The target is a PepSY domain-containing protein from Streptococcus: MKKTFTSTLVLLSALILTACSEGNTGKSISEDKATDIALKDAKLSKKEVSNFQIKSDKEDGKATYEIDFDTDKKEYDYTVNAKTGKIIEKSTDSKGLSGAKDLTKDSISQDKAKSIVLKDANVKEADTSMMSIEKDMDGTTSTYEVAFTANNKEYEYTVNAKTGEIMEKSTEN

The starting design is a 68-residue minibinder: RTRRFVIEADASKHTEAQLERFLERIAERYVPRFATPEYGRRFLRFLDKFARRVRERGPARMEYEVNR

This is the structural model for those sequences.
Amino acid sequence: MKKTFTSTLVLLSALILTACSEGNTGKSISEDKATDIALKDAKLSKKEVSNFQIKSDKEDGKATYEIDFDTDKKEYDYTVNAKTGKIIEKSTDSKGLSGAKDLTKDSISQDKAKSIVLKDANVKEADTSMMSIEKDMDGTTSTYEVAFTANNKEYEYTVNAKTGEIMEKSTEN
Amino acid sequence: RTRRFVIEADASKHTEAQLERFLERIAERYVPRFATPEYGRRFLRFLDKFARRVRERGPARMEYEVNR
Repeated sequence: MKKTFTSTLVLLSALILTACSEGNTGKSISEDKATDIALKDAKLSKKEVSNFQIKSDKEDGKATYEIDFDTDKKEYDYTVNAKTGKIIEKSTDSKGLSGAKDLTKDSISQDKAKSIVLKDANVKEADTSMMSIEKDMDGTTSTYEVAFTANNKEYEYTVNAKTGEIMEKSTEN
Repeated sequence: RTRRFVIEADASKHTEAQLERFLERIAERYVPRFATPEYGRRFLRFLDKFARRVRERGPARMEYEVNR
């Protein structure tokens, strides 16, 4: 019995060639460099990740690399500018990990800001259904903007990230 | 400039309509604050991904950071 087709999968070479044609014309950085940028930002080595994927993309005339990988605890998604190597955006999806890292010195934590607003609203965390926290990191004053729903009401707070002072609040039925 | 978002929800505590309204308000508040329509569209895609994860898993907590 002869197996001539299965031993010569030259088509895999064609797939490799197709991937190479996108990254090396003109001034784009290599896929390897974009990968190193994303992994360095995540503080991970390549052996620490699984399900690694990278693709070239183009949106609004801007060439990007879309880079996805996992650890045991998180899923990571990066978009890197293919010309400059700047990280345009990133997201993570973590399960059950509390890990707000507010790296401005002397800033209160995200968990502390949440605690402040829930105490002020007289709302137990268990009674919240949806919450969004945004941190605006400007050059002068950092704030947390906290929005949440509880007891069929919508709450919005602005909290000074340095002092924990509630700067603005509103409630909407 | 860097903007960081953390968003969480638990499908056991809300209806689909309540989740959609909440995310719509987040989009209305923040999409106009991005420098370009591209960054607004990227943020909307993130919110859509979050909604899918809530529907698939029940509880979800996701982070998003954008550098423009």

The site consists mostly of β-strands, and the binder pairs with it along two edges. Its first strand runs beside target Met131 to Lys135, and its second beside target Ile88 to Ser94. Its two helices lie against the neighbouring surface, which is rich in glutamate and aspartate. Residues belong to the binder unless marked as the target's.

Every structure and binding effect here is computed, not measured. Each candidate is made from, and compared with, the best design so far, which we call the parent sequence.

We begin with Arg3 to Glu, and per the model, binding moves neither up nor down. In the first strand, Arg3 forms salt bridges with target Glu134 and Asp136, and glutamate puts a negative charge beside those same carboxylates. That looks costly, so the tolerance suggests that these pairs contribute little, perhaps because water screens them. Arg3 stays.

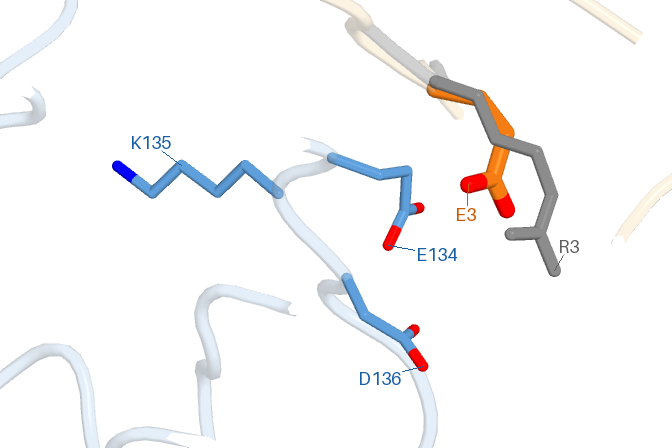
Arg3 to Glu, with the old side chain in gray, the new one in orange, and target Glu134, Lys135 and Asp136 in blue. The close-ups each come from a single predicted structure, whose polar contacts are dashed; only those that persist from model to model count as bonds in the text.

The Glu63 to His variant's engagement with the target is predicted to remain steady. This second-strand residue makes a backbone hydrogen bond with target Thr92 whichever side chain it carries. Histidine adds a contact with target Ala100, apparently too modest to matter, and the change is not kept.

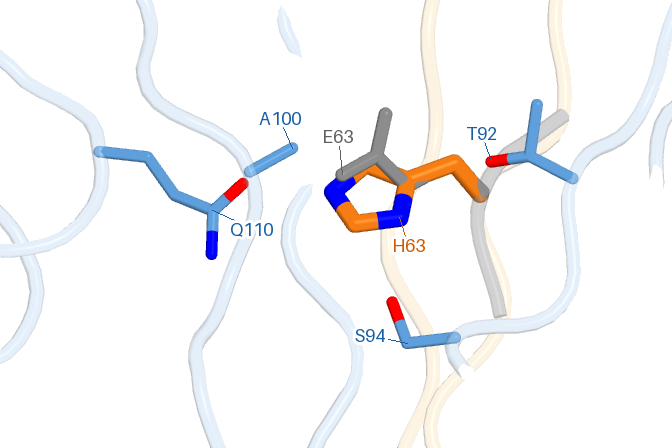
Glu63 to His, beside target Thr92, Ser94, Ala100 and Gln110.

With Tyr30 to His, computed affinity is neither gained nor lost. The tyrosine, in the first helix, rests on target Glu134 and hydrogen-bonds to target Glu145. Histidine touches both but lacks that bond. Nearby, Arg33 loses its salt bridge to target Glu145 while Arg29 gains a hydrogen bond to target Thr158, so the differences may roughly cancel. The parent sequence stands.

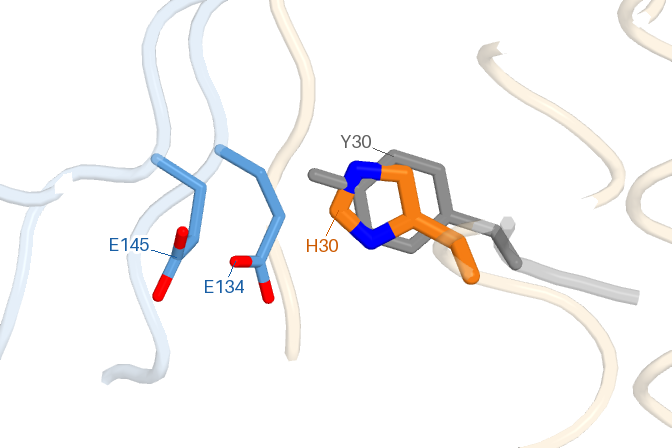
Tyr30 to His, with target Glu134 and Glu145.

The next candidate combines Arg41 to His with Glu65 to Tyr, and modelled binding stays about level. In the second helix, position 41 gives up its salt bridge to target Asp60 and finds no lasting replacement. In the second strand, Tyr65 keeps the backbone pairing and packing with target Lys90 but cannot form glutamate's salt bridge. Val66 and Asn67 also lose contacts, with target Glu89 and Ile87 respectively. Both ion pairs seem dispensable in this combination, and neither change is carried forward.

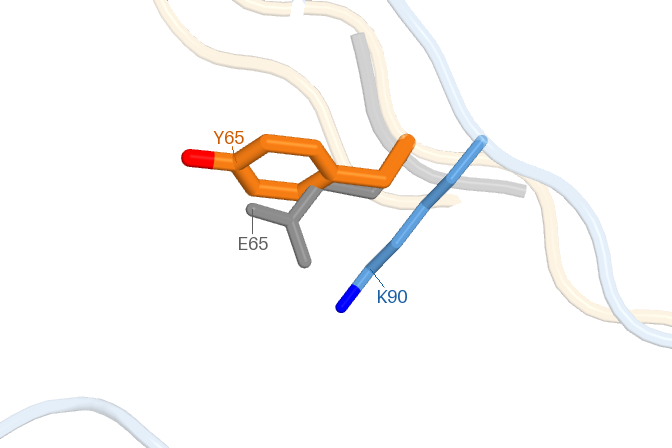
Glu65 to Tyr, next to target Lys90.

For Arg21 to Asn, engagement is expected to hold steady. Arginine reaches from the first helix to form a salt bridge with target Glu154, which the shorter, neutral asparagine only grazes. Elsewhere, Thr2 picks up a backbone hydrogen bond with target Met137, and Arg3 parts from target Asp136. The bridge at position 21 appears to be either weak or easily compensated. We keep Arg21.

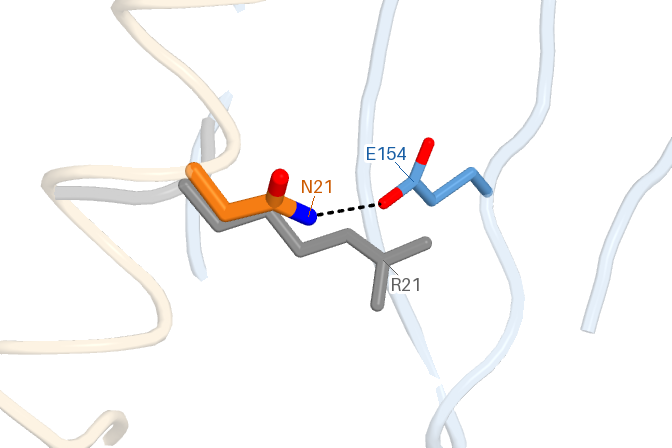
Arg21 to Asn, near target Glu154.

As a result of Ile7 to Phe, predicted affinity is gained. Both side chains sit against target Ser132 from the first strand. The larger, flat ring may fill the space there more fully, but the contacts do not explain the gain. If anything, the other differences look unhelpful, with Glu8 approaching target Glu125 and Arg3 losing its bridge to target Asp136. Phe7 enters the parent sequence.

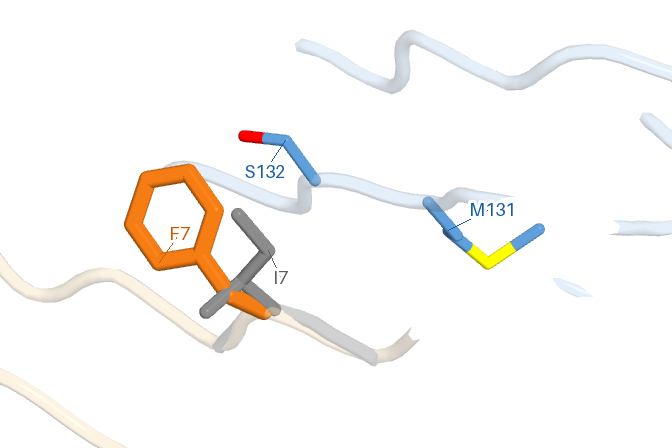
Ile7 to Phe, with target Met131 and Ser132.

After Arg61 to Tyr together with Glu65 to Gln, the model has binding moving in neither direction. Both lie in the second strand, and both keep their backbone hydrogen bonds, to target Ser94 and Lys90 respectively. Tyr61 adds packing against target Ser94, Ser98 and Gly99, while Gln65 still touches target Lys90 but forfeits the salt bridge. The changes could each be neutral or could offset one another. Neither is retained.

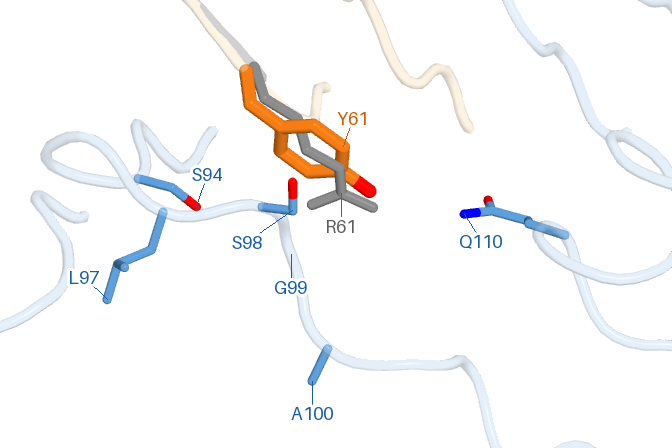
Arg61 to Tyr, with target Ser94, Gln110 and the loop from Leu97 to Ala100.

With Arg61 to Leu alone, predicted engagement intensifies greatly. Leucine preserves the backbone bond to target Ser94 and also packs against that residue. Plausibly, a compact hydrophobic side chain suits this spot beside the target's Leu97 loop better than a long, charged one. Tyrosine added packing too, so either shape matters or its companion change masked a benefit. The effect may be partly indirect: Lys49 gains a hydrogen bond to target Ser91, Arg4 settles against target Met137, and Arg53 trades its bridge to target Glu75 for packing on target Asp93. Leu61 is carried forward.

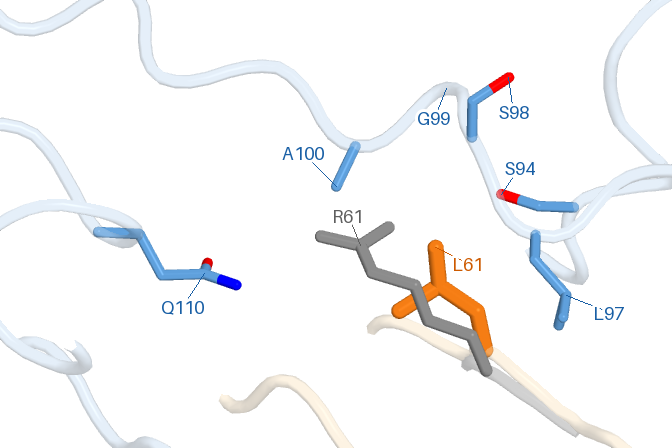
Arg61 to Leu, with target Ser94, Leu97, Ala100 and their neighbours.

When Phe5 to His is paired with Phe22 to Tyr, computed affinity is lost. His5 lies against target Glu134, as the phenylalanine did. Phe22, in the first helix, spans a broad patch comprising target Met130 to Ser132 and Ala147 to Thr149. Tyr22 hydrogen-bonds to target Ser132 and still touches the methionines, but leaves the second stretch, and Ile26 loses its own contact with that serine. Polar bonds may be poor compensation for the lost packing, although we cannot separate this from the effect of His5. Both phenylalanines stay.

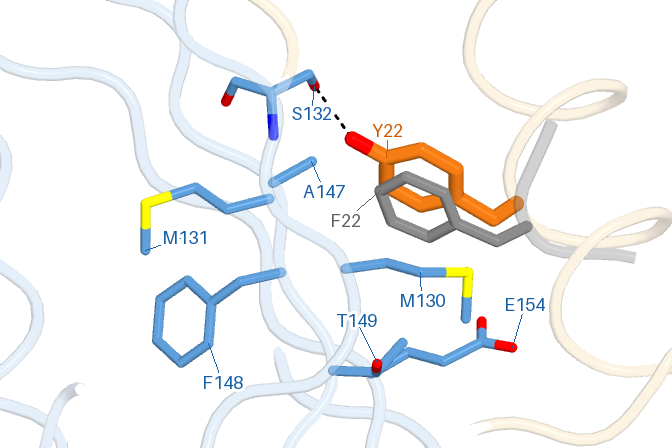
Phe22 to Tyr, with target Met130 to Ser132, Ala147 to Thr149, and Glu154.

Following Glu8 to Phe and Arg68 to Glu, modelled binding moves upward. Position 8 keeps its backbone bond to target Met131 and exchanges a salt bridge with target Lys114 for hydrophobic contact with target Leu97. It also sheds a charge that earlier sat close to target Glu125. At the C-terminus, where Arg68 had no stable partner, the backbone of Glu68 hydrogen-bonds to target Lys86. Either change could be responsible, and both join the parent sequence.

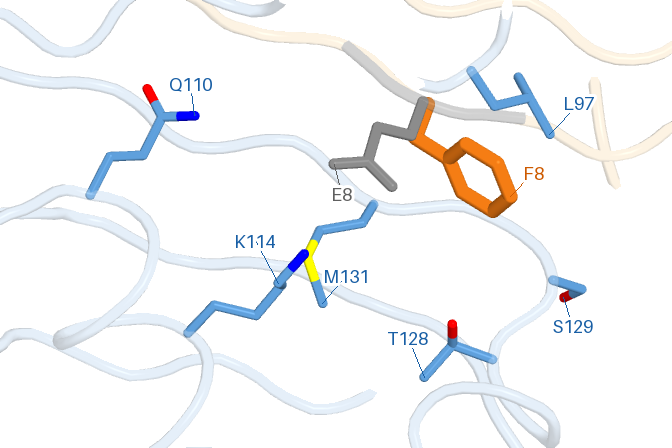
Glu8 to Phe, with target residues including Leu97, Gln110, Lys114 and Met131.

The Ile26 to Gln variant is predicted to engage about as well as the parent sequence. From the first helix, glutamine maintains isoleucine's contact with target Ser132 and adds a hydrogen bond to it. Meanwhile, Tyr30 and Arg33 lose their polar links to target Glu145, and Arg53 regains target Glu75. The new bond may only repay the cost of stripping water from the amide. Ile26 remains.

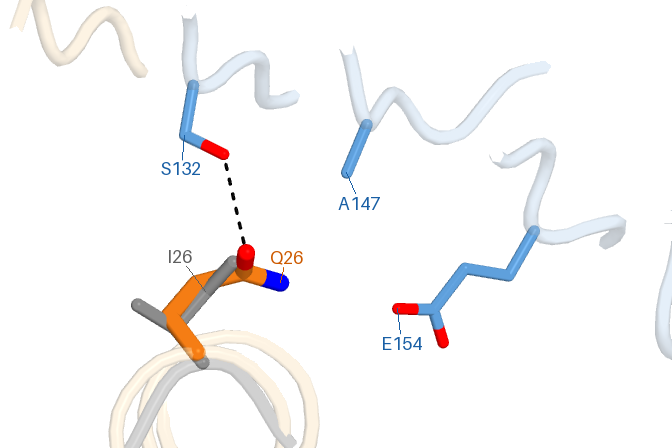
Ile26 to Gln, with target Ser132, Ala147 and Glu154.

Arg57 to His brings no real gain or loss in computed affinity. The arginine extends from the second helix to pair with target Glu75 and Asp93, whereas the shorter, mostly uncharged histidine makes no persistent contact. Neighbouring Arg53 already serves this acidic patch, which may make Arg57 redundant. The parent sequence is unchanged.

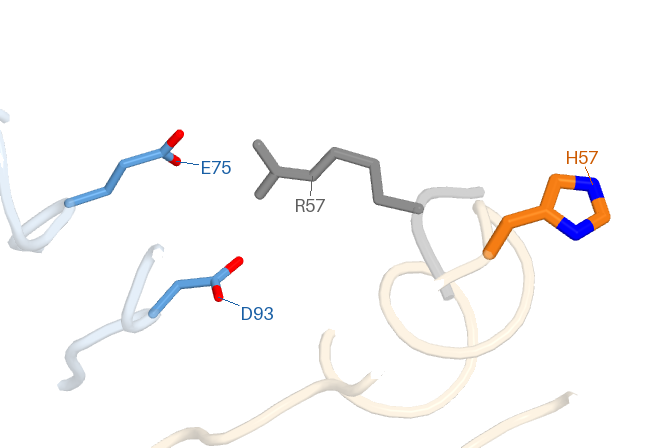
Arg57 to His, with target Glu75 and Asp93.

Per the model, Phe8 to Gln leaves binding about where it was. The backbone bond to target Met131 survives, but both position 8 and Leu61 lose touch with target Leu97. Tyr39 now meets target Ile88, and Arg53 bridges to target Glu75. The ring therefore seems inessential, and the earlier gain may owe more to removing Glu8 or introducing Glu68. With no advantage to glutamine, Phe8 stays.

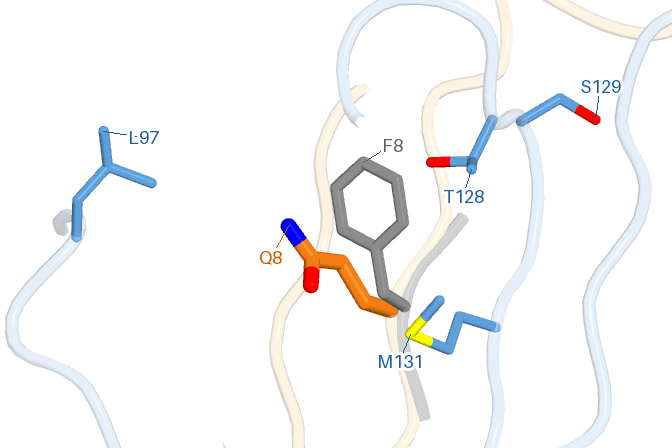
Phe8 to Gln, with target Leu97, Thr128, Ser129 and Met131.

In the candidate carrying Phe8 to Leu and Arg45 to Pro, predicted engagement fades. Leu8 keeps the backbone pairing and leans on target Met131 instead of target Leu97. Pro45 gives up the salt bridge to target Glu59 and holds no contact of its own. Proline lacks the amide hydrogen a helix needs, and here it sits within the second helix. Since position 8 tolerates glutamine, proline is the likelier cause, though neither change is tested alone. Both are dropped.

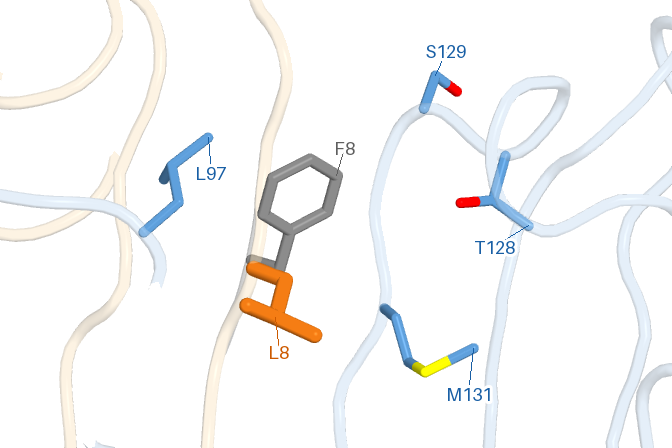
Phe8 to Leu, with target Leu97, Thr128, Ser129 and Met131.

As a result of His14 to Ala, the design gains predicted affinity. In the loop after the first strand, histidine rests against target Ser129 and Met130. Alanine keeps the methionine contact and forms a backbone hydrogen bond with the serine, perhaps because a small side chain lets the main chains approach. The first strand also shifts register: Arg4 replaces Thr2 as the backbone partner of target Met137, and Arg3 and Phe5 now meet target Asp136. That rearrangement may share in the gain. Ala14 is kept.

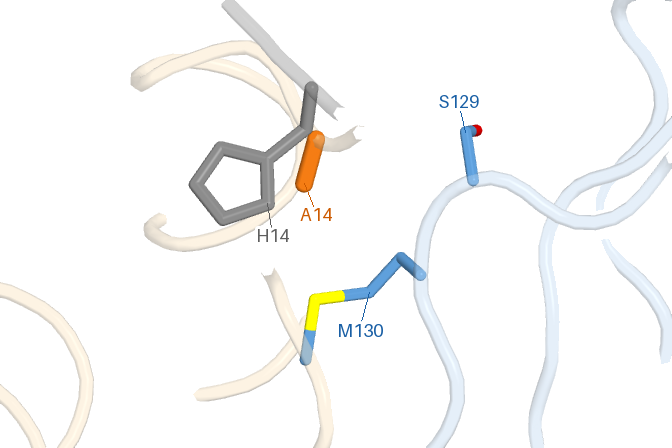
His14 to Ala, with target Ser129 and Met130.

The best design overall carries Ile7 to Phe, Glu8 to Phe, His14 to Ala, Arg61 to Leu and Arg68 to Glu. It is predicted to bind far better than the start, and its interface is modelled with confidence.

Its sequence is: RTRRFVFFADASKATEAQLERFLERIAERYVPRFATPEYGRRFLRFLDKFARRVRERGPALMEYEVNE

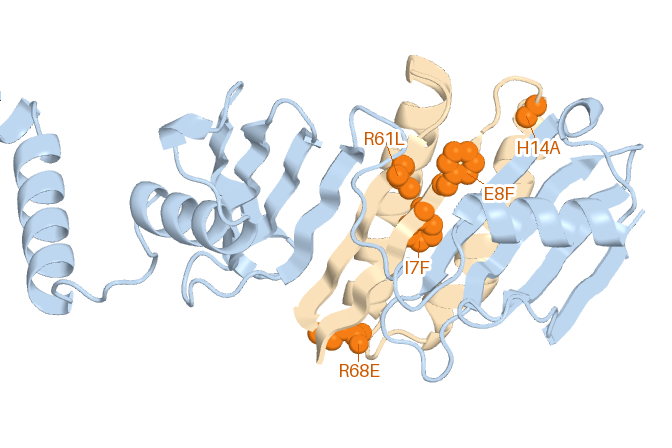
The final complex, with the target in pale blue, the binder in pale orange, and side chains that differ from the start as orange spheres.

For this target, the predictions favor backbone pairing along both edges, supported by well-fitted nonpolar side chains. In the final register, which is two residues away from the starting one, Arg4, Val6, Phe8 and Asp10 pair with target Met137, Lys135, Ile133 and Met131. On the other edge, Leu61, Glu63, Glu65 and Asn67 pair with target Ser94, Thr92, Lys90 and Ile88.

The clearest predicted preference is for leucine at position 61, which ends up against target Ser94, Leu97 and Ala100. Phenylalanine is favored over isoleucine at 7, and a small alanine over histidine at 14. Position 8 accepts phenylalanine or glutamine, and an uncharged residue there is best kept together with Glu68, since their contributions are unresolved. Phe22 is worth preserving against target Met130.

The helices' basic residues complement the acidic surface, but the salt bridges at positions 21, 41 and 57 can each go with little computed effect, and an extra hydrogen bond at 26 brings no net benefit. What the predictions disfavor, with the caveat that both results come from paired changes, is making the rings at 5 and 22 more polar and putting proline within the second helix.